Researcher: The target is protein BOLA2 from Mesangiospermae.

Target sequence: MGVTKEQVESSLKSKMNPSHLEVIDTSGGCGASFAIEIVSEQFEGKRLLERHRLVNGALEEEMKEIHALSIKKALTPEQWKQQQEPEKSNTAA

Starting binder sequence: DEGFRIEIYDFDDFIKLKLYNRNDRPFPYIVPKDMIFEEMKDGLSYREIIRDFMELALDKFKYIQ

Folding the sequences together gives this model.
Amino acid sequence: MGVTKEQVESSLKSKMNPSHLEVIDTSGGCGASFAIEIVSEQFEGKRLLERHRLVNGALEEEMKEIHALSIKKALTPEQWKQQQEPEKSNTAA
Amino acid sequence: DEGFRIEIYDFDDFIKLKLYNRNDRPFPYIVPKDMIFEEMKDGLSYREIIRDFMELALDKFKYIQ
Repeated sequence: MGVTKEQVESSLKSKMNPSHLEVIDTSGGCGASFAIEIVSEQFEGKRLLERHRLVNGALEEEMKEIHALSIKKALTPEQWKQQQEPEKSNTAA
Repeated sequence: DEGFRIEIYDFDDFIKLKLYNRNDRPFPYIVPKDMIFEEMKDGLSYREIIRDFMELALDKFKYIQ
């Protein structure tokens, strides 16, 4: 069928050392499509394209079996913390 | 190889890049627009960012076969 959510999580944990990781099956339960939220210090100083390259490299084997991929968030721990604190300032920039 | 092509679908909240080779199924790669808009703050245009993802998709997906 496809890759399990646990396989995707395991590869990302192994290679990216994330401080936050969420993998969601978006294929209606077939394990063929996943959406990922990943927070890692490895993204520090890296632009969006390079962050995507890191994640895709970590999932090189899984990508042979899945049919679609989405990275919903690829953030540093600091960026993740800022998204979780919508205080009075209400300005994220 | 000469058989690769990419189709780009622009949805409300994301872009879908479908890479085709002639011997296999298409592989959709989905990029949320909020990520793209964050990258545009560095001065890149929307089109430049999409082109970068097209190049990424081609580079990664040649190896799947």

Modeller: However plausible they sound, all the structures and binding effects here are computed, not measured.

Researcher: After F27A+D42P, does the binder bind the target more or less avidly?

Modeller: Far less avidly, the prediction suggests, with no reliable bound arrangement. F27, on the binder's third strand, lies against target M63, H67 and A68, and alanine removes its ring. D42, in the binder's first helix, forms a salt bridge with target R47. Proline cannot replace that and may distort the helix, so either change could be responsible.

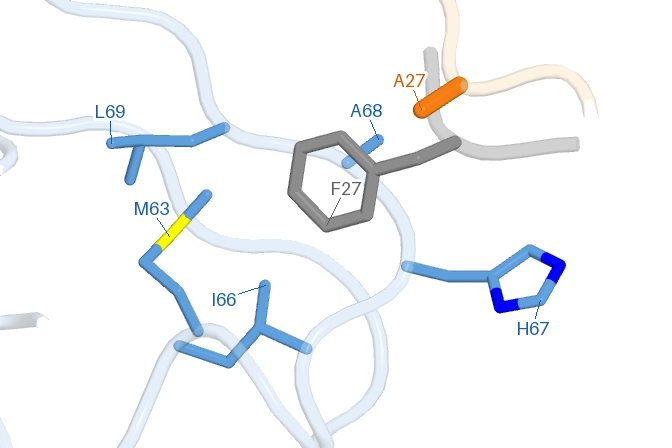
F27A beside target M63 and I66 to L69, with the old side chain gray, the new one orange and target residues blue. Throughout, dashed lines are the polar contacts of just the one model drawn; only those that persist from model to model count as bonds in the text.

Researcher: Does F27I+E39L do anything to binding at all?

Modeller: Yes, it greatly weakens predicted binding, leaving the docking uncertain. Binder E39, in the first helix, pairs with target R47 and hydrogen-bonds to the backbone of L48, which leucine's side chain cannot do. Branched isoleucine may also fit poorly where flat F27 sat.

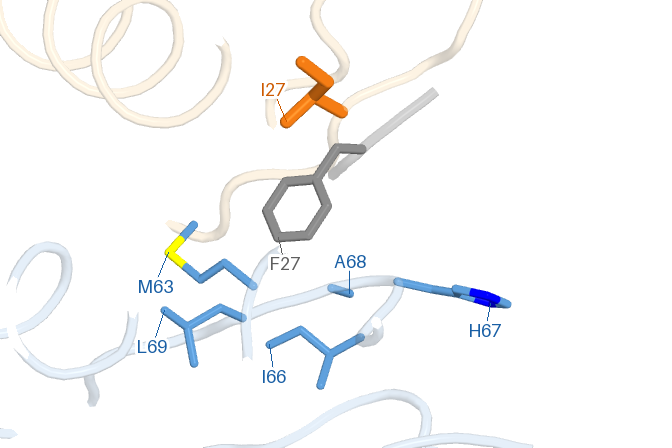
F27I, laid onto the earlier design's pose, near target M63 and I66 to L69.

Researcher: Does M35A+E39D+F53H undermine what the starting design does well?

Modeller: Yes, severely, in the prediction, and no trustworthy complex emerges. Binder M35, in the first helix, and F53, in the second, both cover target L48. Shrinking one and making the other polar probably spoils that hydrophobic patch, while the shorter D39 may struggle to reach target R47.

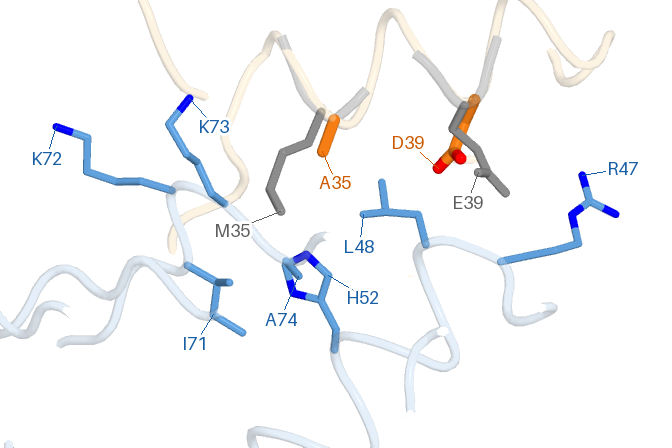
M35A and E39D, laid onto the earlier design's pose, near target R47, L48, H52 and I71 to A74.

Researcher: How's binding affected by D42Y+D59E?

Modeller: Positively, by the computed result, so this becomes the best design so far. Binder Y42 gives up the salt bridge but still rests against target R47, as E39 now does too. In the binder's second helix, D59 had no stable contact, whereas the longer E59 forms a salt bridge with target R53. That extra reach may help, though the mutations can't be judged separately.

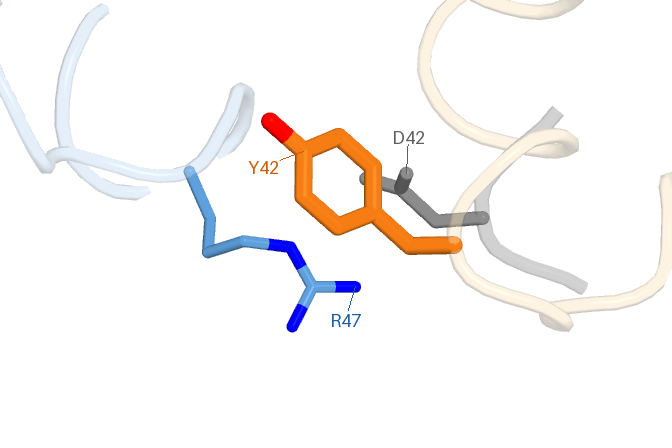
D42Y beside target R47.

Researcher: If the binder carried Y29W+P32L, would its binding get stronger?

Modeller: No, it's expected to weaken sharply, with no dependable placement. On the binder's third strand, Y29 hydrogen-bonds to target H52 and N56 and touches L69, while P32 meets target K72. Tryptophan is bulkier and lacks the hydroxyl, and losing proline could loosen the strand's end.

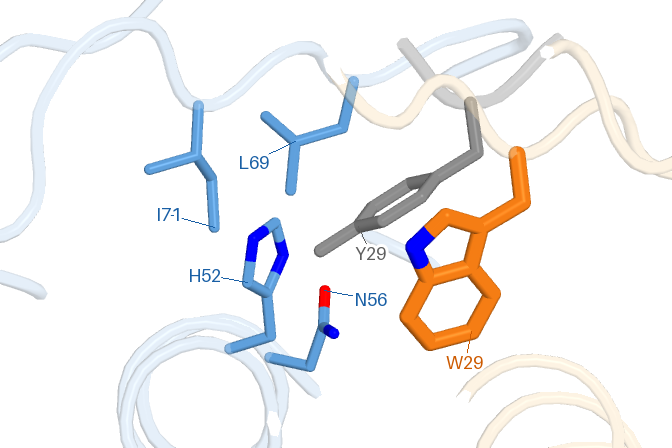
Y29W near target H52, N56, L69 and I71.

Researcher: Does F27L+L44K weaken the interaction?

Modeller: Yes, the modelled interaction weakens. Binder F27 now spans target M63 and I66 to L69, but leucine only grazes M63, I66 and H67, and binder I64 loses M63 too. The binder's loop position 44 skims target R47 with either residue. Thinner packing around 27 is a possible cause.

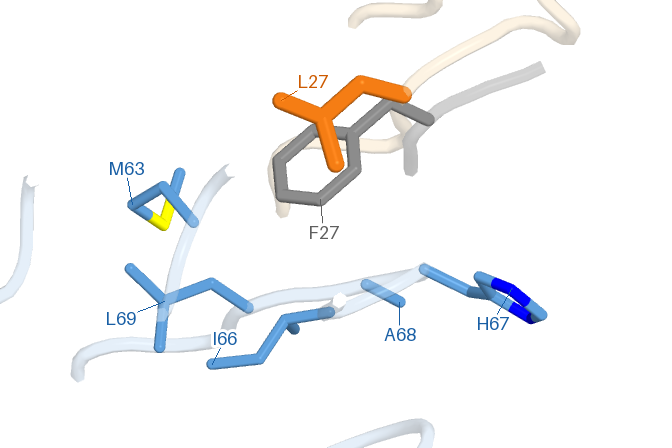
F27L near target M63 and I66 to L69.

Researcher: After F27Y+I30W+Y42Q, is binding more or less avid?

Modeller: Much less avid, the model suggests, and it cannot place the binder with confidence. Y27 brings a hydroxyl to a largely nonpolar site, and Q42 takes the ring away from target R47. W30 adds bulk where the binder's strand touches target S70 and pairs with L69. Any of these could hurt.

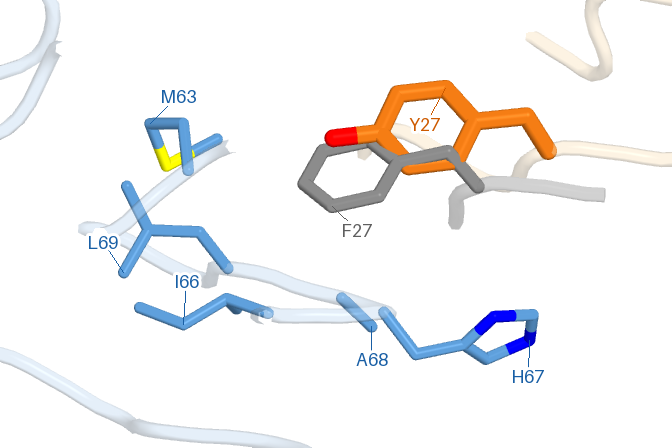
F27Y near target M63 and I66 to L69.

Researcher: Does P28D+K60L do anything to binding?

Modeller: Yes, it greatly strengthens predicted binding, giving a new best design so far. Binder strand position 28 keeps its contact with target A68 and its backbone hydrogen bond to L69, and adds one to H67. Proline has no backbone NH, so replacing it plausibly extends the strand pairing.

In the binder's second helix, K60 only brushed target R53 and N56, while L60 settles against N56. Binder Y29 and Y63 also gain packing there, although E39 loses some contact with target R47 and L48. Both mutations may contribute.

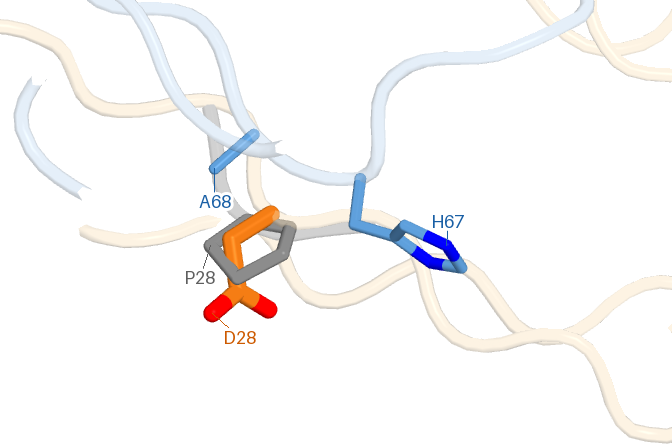
P28D beside target H67 and A68.

Researcher: Does M35H+L44K undermine the best design so far?

Modeller: No, it keeps pace in the prediction, though it isn't adopted. Binder M35 lies against target L48 and I71 to K73. Histidine keeps L48 and hydrogen-bonds to H52 and the K72 backbone, perhaps offsetting lost packing, including binder F53's on L48. Binder K44 makes no lasting contact.

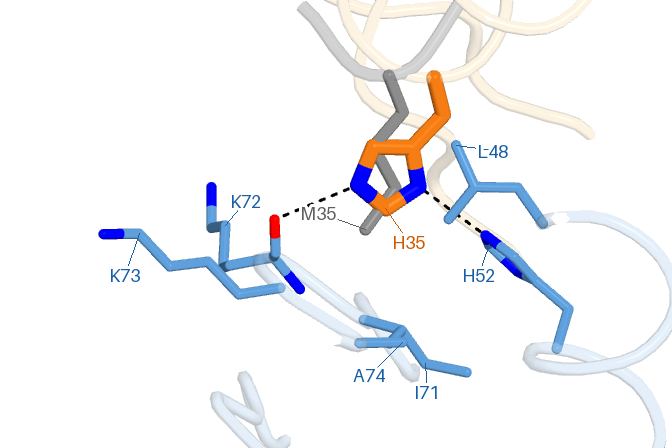
M35H near target L48, H52 and I71 to A74.

Researcher: How's binding affected by L44F+L56K?

Modeller: Very negatively, as modelled. Binder F44 gains contact with target R47. But L56, in the binder's second helix, covers target L49 and H52, and lysine keeps only L49. Binder Y63 also leaves target N56. A positive charge beside nonpolar L49 and positive R53 may be the problem.

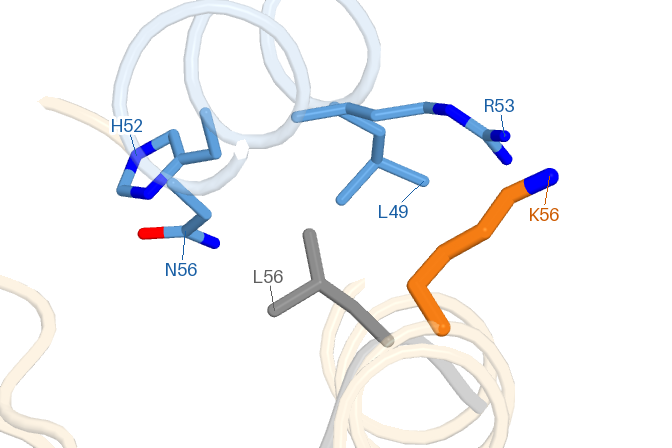
L56K near target L49, H52, R53 and N56.

Researcher: With D1Q+P26I+K62P, would binding get stronger?

Modeller: Yes, it's predicted to, and this becomes the best design so far. Binder position 1, at the chain's start, and 62, in the second helix, make no steady contact with the target. Strand position 26 only skims target H67, before and after. Binder V31 gains contact with target H52, but the contacts don't really explain the improvement.

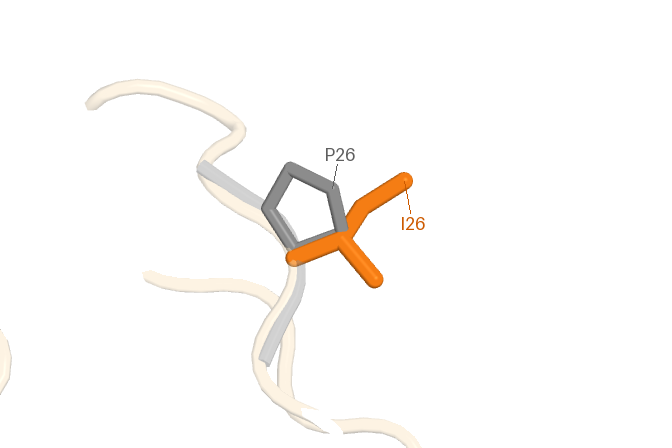
P26I, with no target residue close enough to draw.

Researcher: Does M35H+L56V weaken the interaction?

Modeller: No, the predicted interaction is essentially unaffected, and the best design so far stays. Binder H35 again swaps some packing for hydrogen bonds to target H52 and K72. V56 keeps target L49 and trades H52 for R53, while binder Y29 and V31 lose their packing against H52. A smaller nonpolar residue seems tolerable at 56.

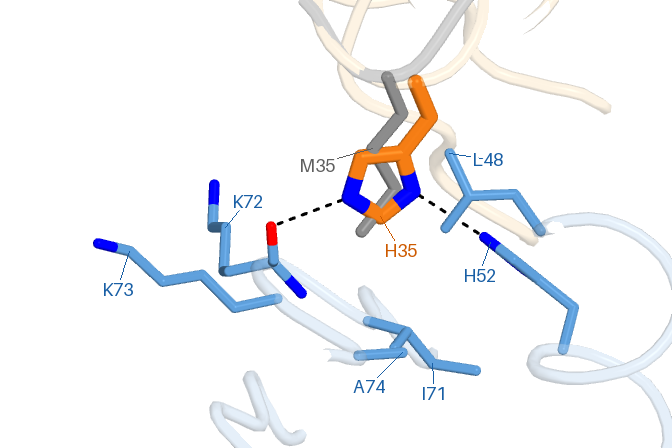
M35H near target L48, H52 and I71 to A74.

Researcher: After Y29L+I30K, is binding more or less avid?

Modeller: Far less avid, according to the prediction. Binder L29 loses tyrosine's hydrogen bonds and packing with target H52 and N56, and hardly reaches L69. Binder K30 preserves the backbone bond to target L69 and the contact with S70. That points to losing Y29, though lysine's charge could also matter.

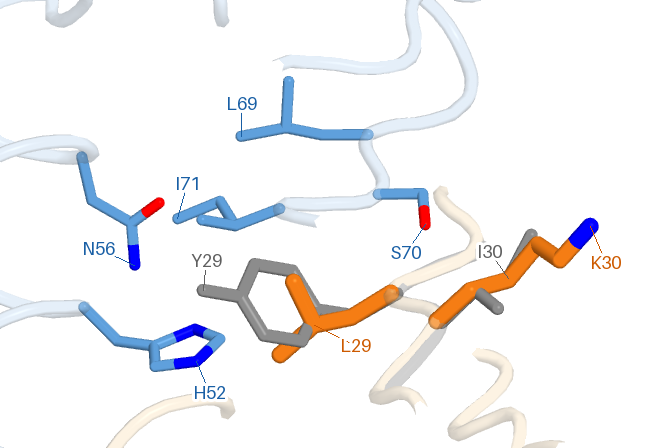
Y29L and I30K near target H52, N56 and L69 to I71.

Researcher: Does F27L+M35H do anything to binding?

Modeller: Not really, it's computed to be neutral and isn't kept. Binder L27 loses target M63 and L69 but sits properly against I66, H67 and A68, while H35 bonds to target H52 and K72. Leucine fared worse in the earlier design, alongside L44K, so its effect apparently depends on context.

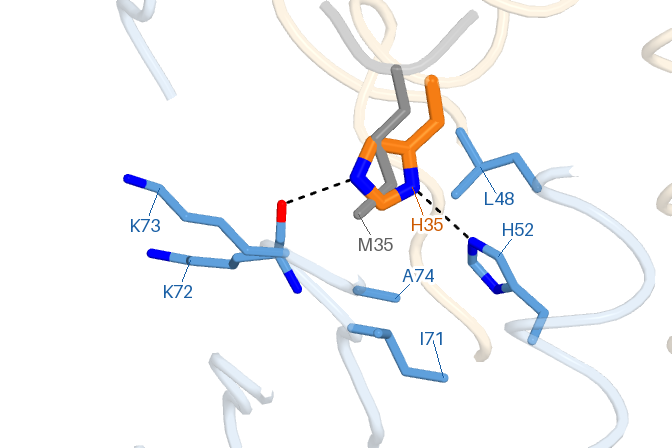
M35H near target L48, H52 and I71 to A74.

Researcher: Does D28N+L60G undermine the best design so far?

Modeller: Yes, it undermines predicted binding. Binder N28 retains the backbone bonds to target H67 and L69 and the contact with A68. G60 loses target N56, and binder Y63 slips off target M63. Glycine, which has no side chain and tends to loosen helices, is the likelier cause.

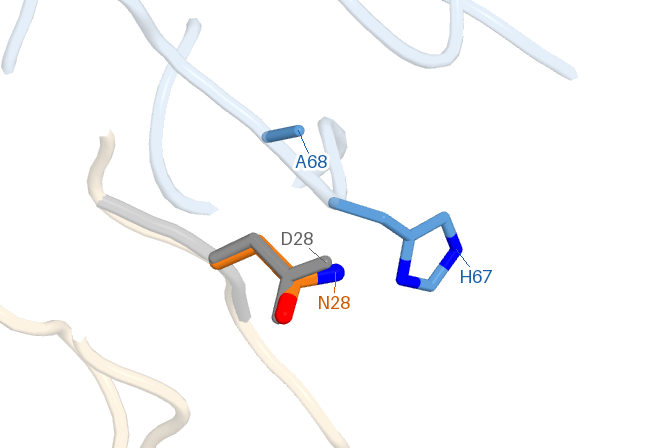
D28N beside target H67 and A68.

Researcher: How's binding affected by F11E+M35H?

Modeller: It isn't, really, in the model, so neither mutation is kept. The binder's loop position 11 has no stable target contact either way. H35 makes its hydrogen bonds to target H52 and K72, while binder V31 loses H52 and F53 loses target L48. It looks like an even exchange.

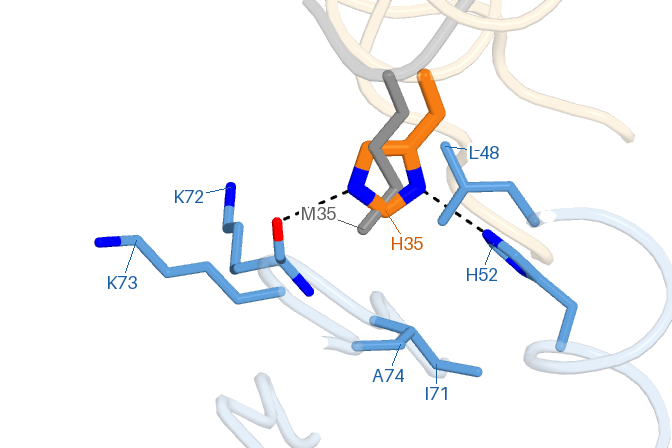
M35H near target L48, H52 and I71 to A74.

Researcher: If the binder carried F27M+L60Y, would binding get stronger?

Modeller: No, it's expected to weaken instead. Flexible binder M27 keeps most of the ring's contacts but loses target I66. Binder Y60 still touches target N56, hydrogen-bonds to its backbone and reaches M63, yet binder Y63 loses M63. The larger residue may displace its neighbour, or methionine may fit less snugly.

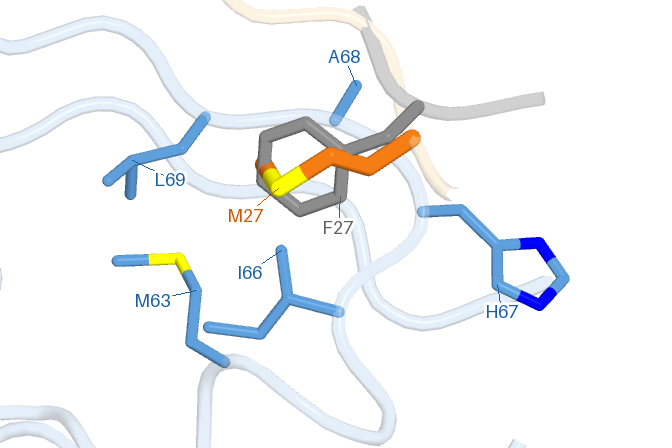
F27M near target M63 and I66 to L69.

Researcher: Does M35H+F37Y weaken the interaction?

Modeller: No, the modelled interaction is essentially unchanged, and the best design so far stands. Position 37, in the binder's first helix, makes no lasting target contact with either ring. H35 repeats its trade of packing for hydrogen bonds, and binder E38 picks up target L48 as F53 lets go.

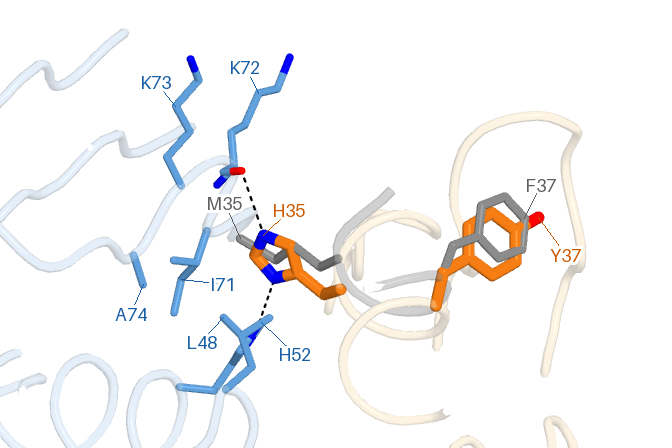
M35H and F37Y near target L48, H52 and I71 to A74.

Researcher: After D52N+Y63K, is binding more or less avid?

Modeller: Apparently neither, as predicted binding looks unchanged, and the mutant isn't adopted. In the binder's second helix, N52 touches target L49 just as D52 did, so that charge seems dispensable. Binder K63 gives up tyrosine's contacts with target E60 and M63 and only brushes K64. Binder L60 now reaches M63, which may compensate.

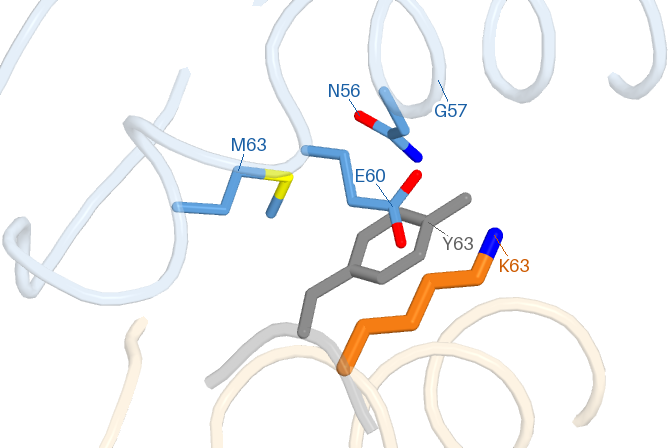
Y63K near target N56, G57, E60 and M63.

Researcher: Which design is best overall?

Modeller: The one carrying D1Q+P26I+P28D+D42Y+D59E+K60L+K62P. It has a confidently modelled interface and is predicted to bind far better than the start.

Final binder sequence: QEGFRIEIYDFDDFIKLKLYNRNDRIFDYIVPKDMIFEEMKYGLSYREIIRDFMELALELFPYIQ

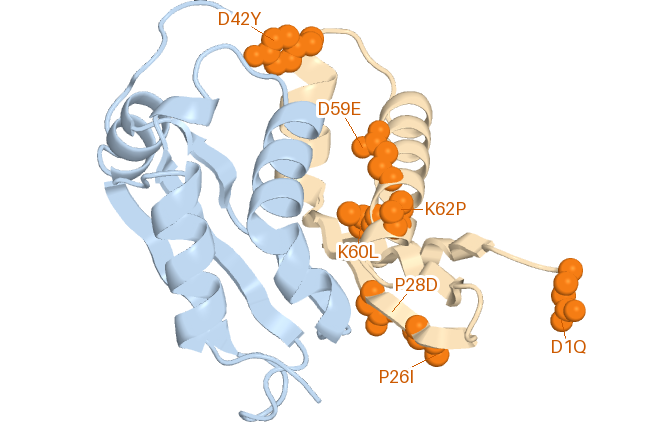
The final complex, with the target pale blue, the binder pale orange and side chains that differ from the start as orange spheres.

Researcher: What does this target want from a binder?

Modeller: The predictions favor a strand that pairs with target H67 and L69 through binder positions 28 and 30, with a free backbone NH at 28. They favor phenylalanine at binder 27, against target M63 and I66 to L69, and tyrosine at 29, bonding to target H52 and N56.

On the binder's helices, they favor nonpolar F53 and L56 over target L48, L49 and H52, and leucine at 60 against target N56. Methionine and histidine both serve at binder 35, and valine is tolerated at 56. Binder E39 and E59 suit the target's R47 and R53, with Y42 resting against R47.

The poorer predictions argue against alanine, isoleucine, tyrosine or methionine at binder 27, replacing Y29 or E39, lysine at 56, and glycine or tyrosine at 60. Every mutant combines changes, so these preferences for single positions remain inferences.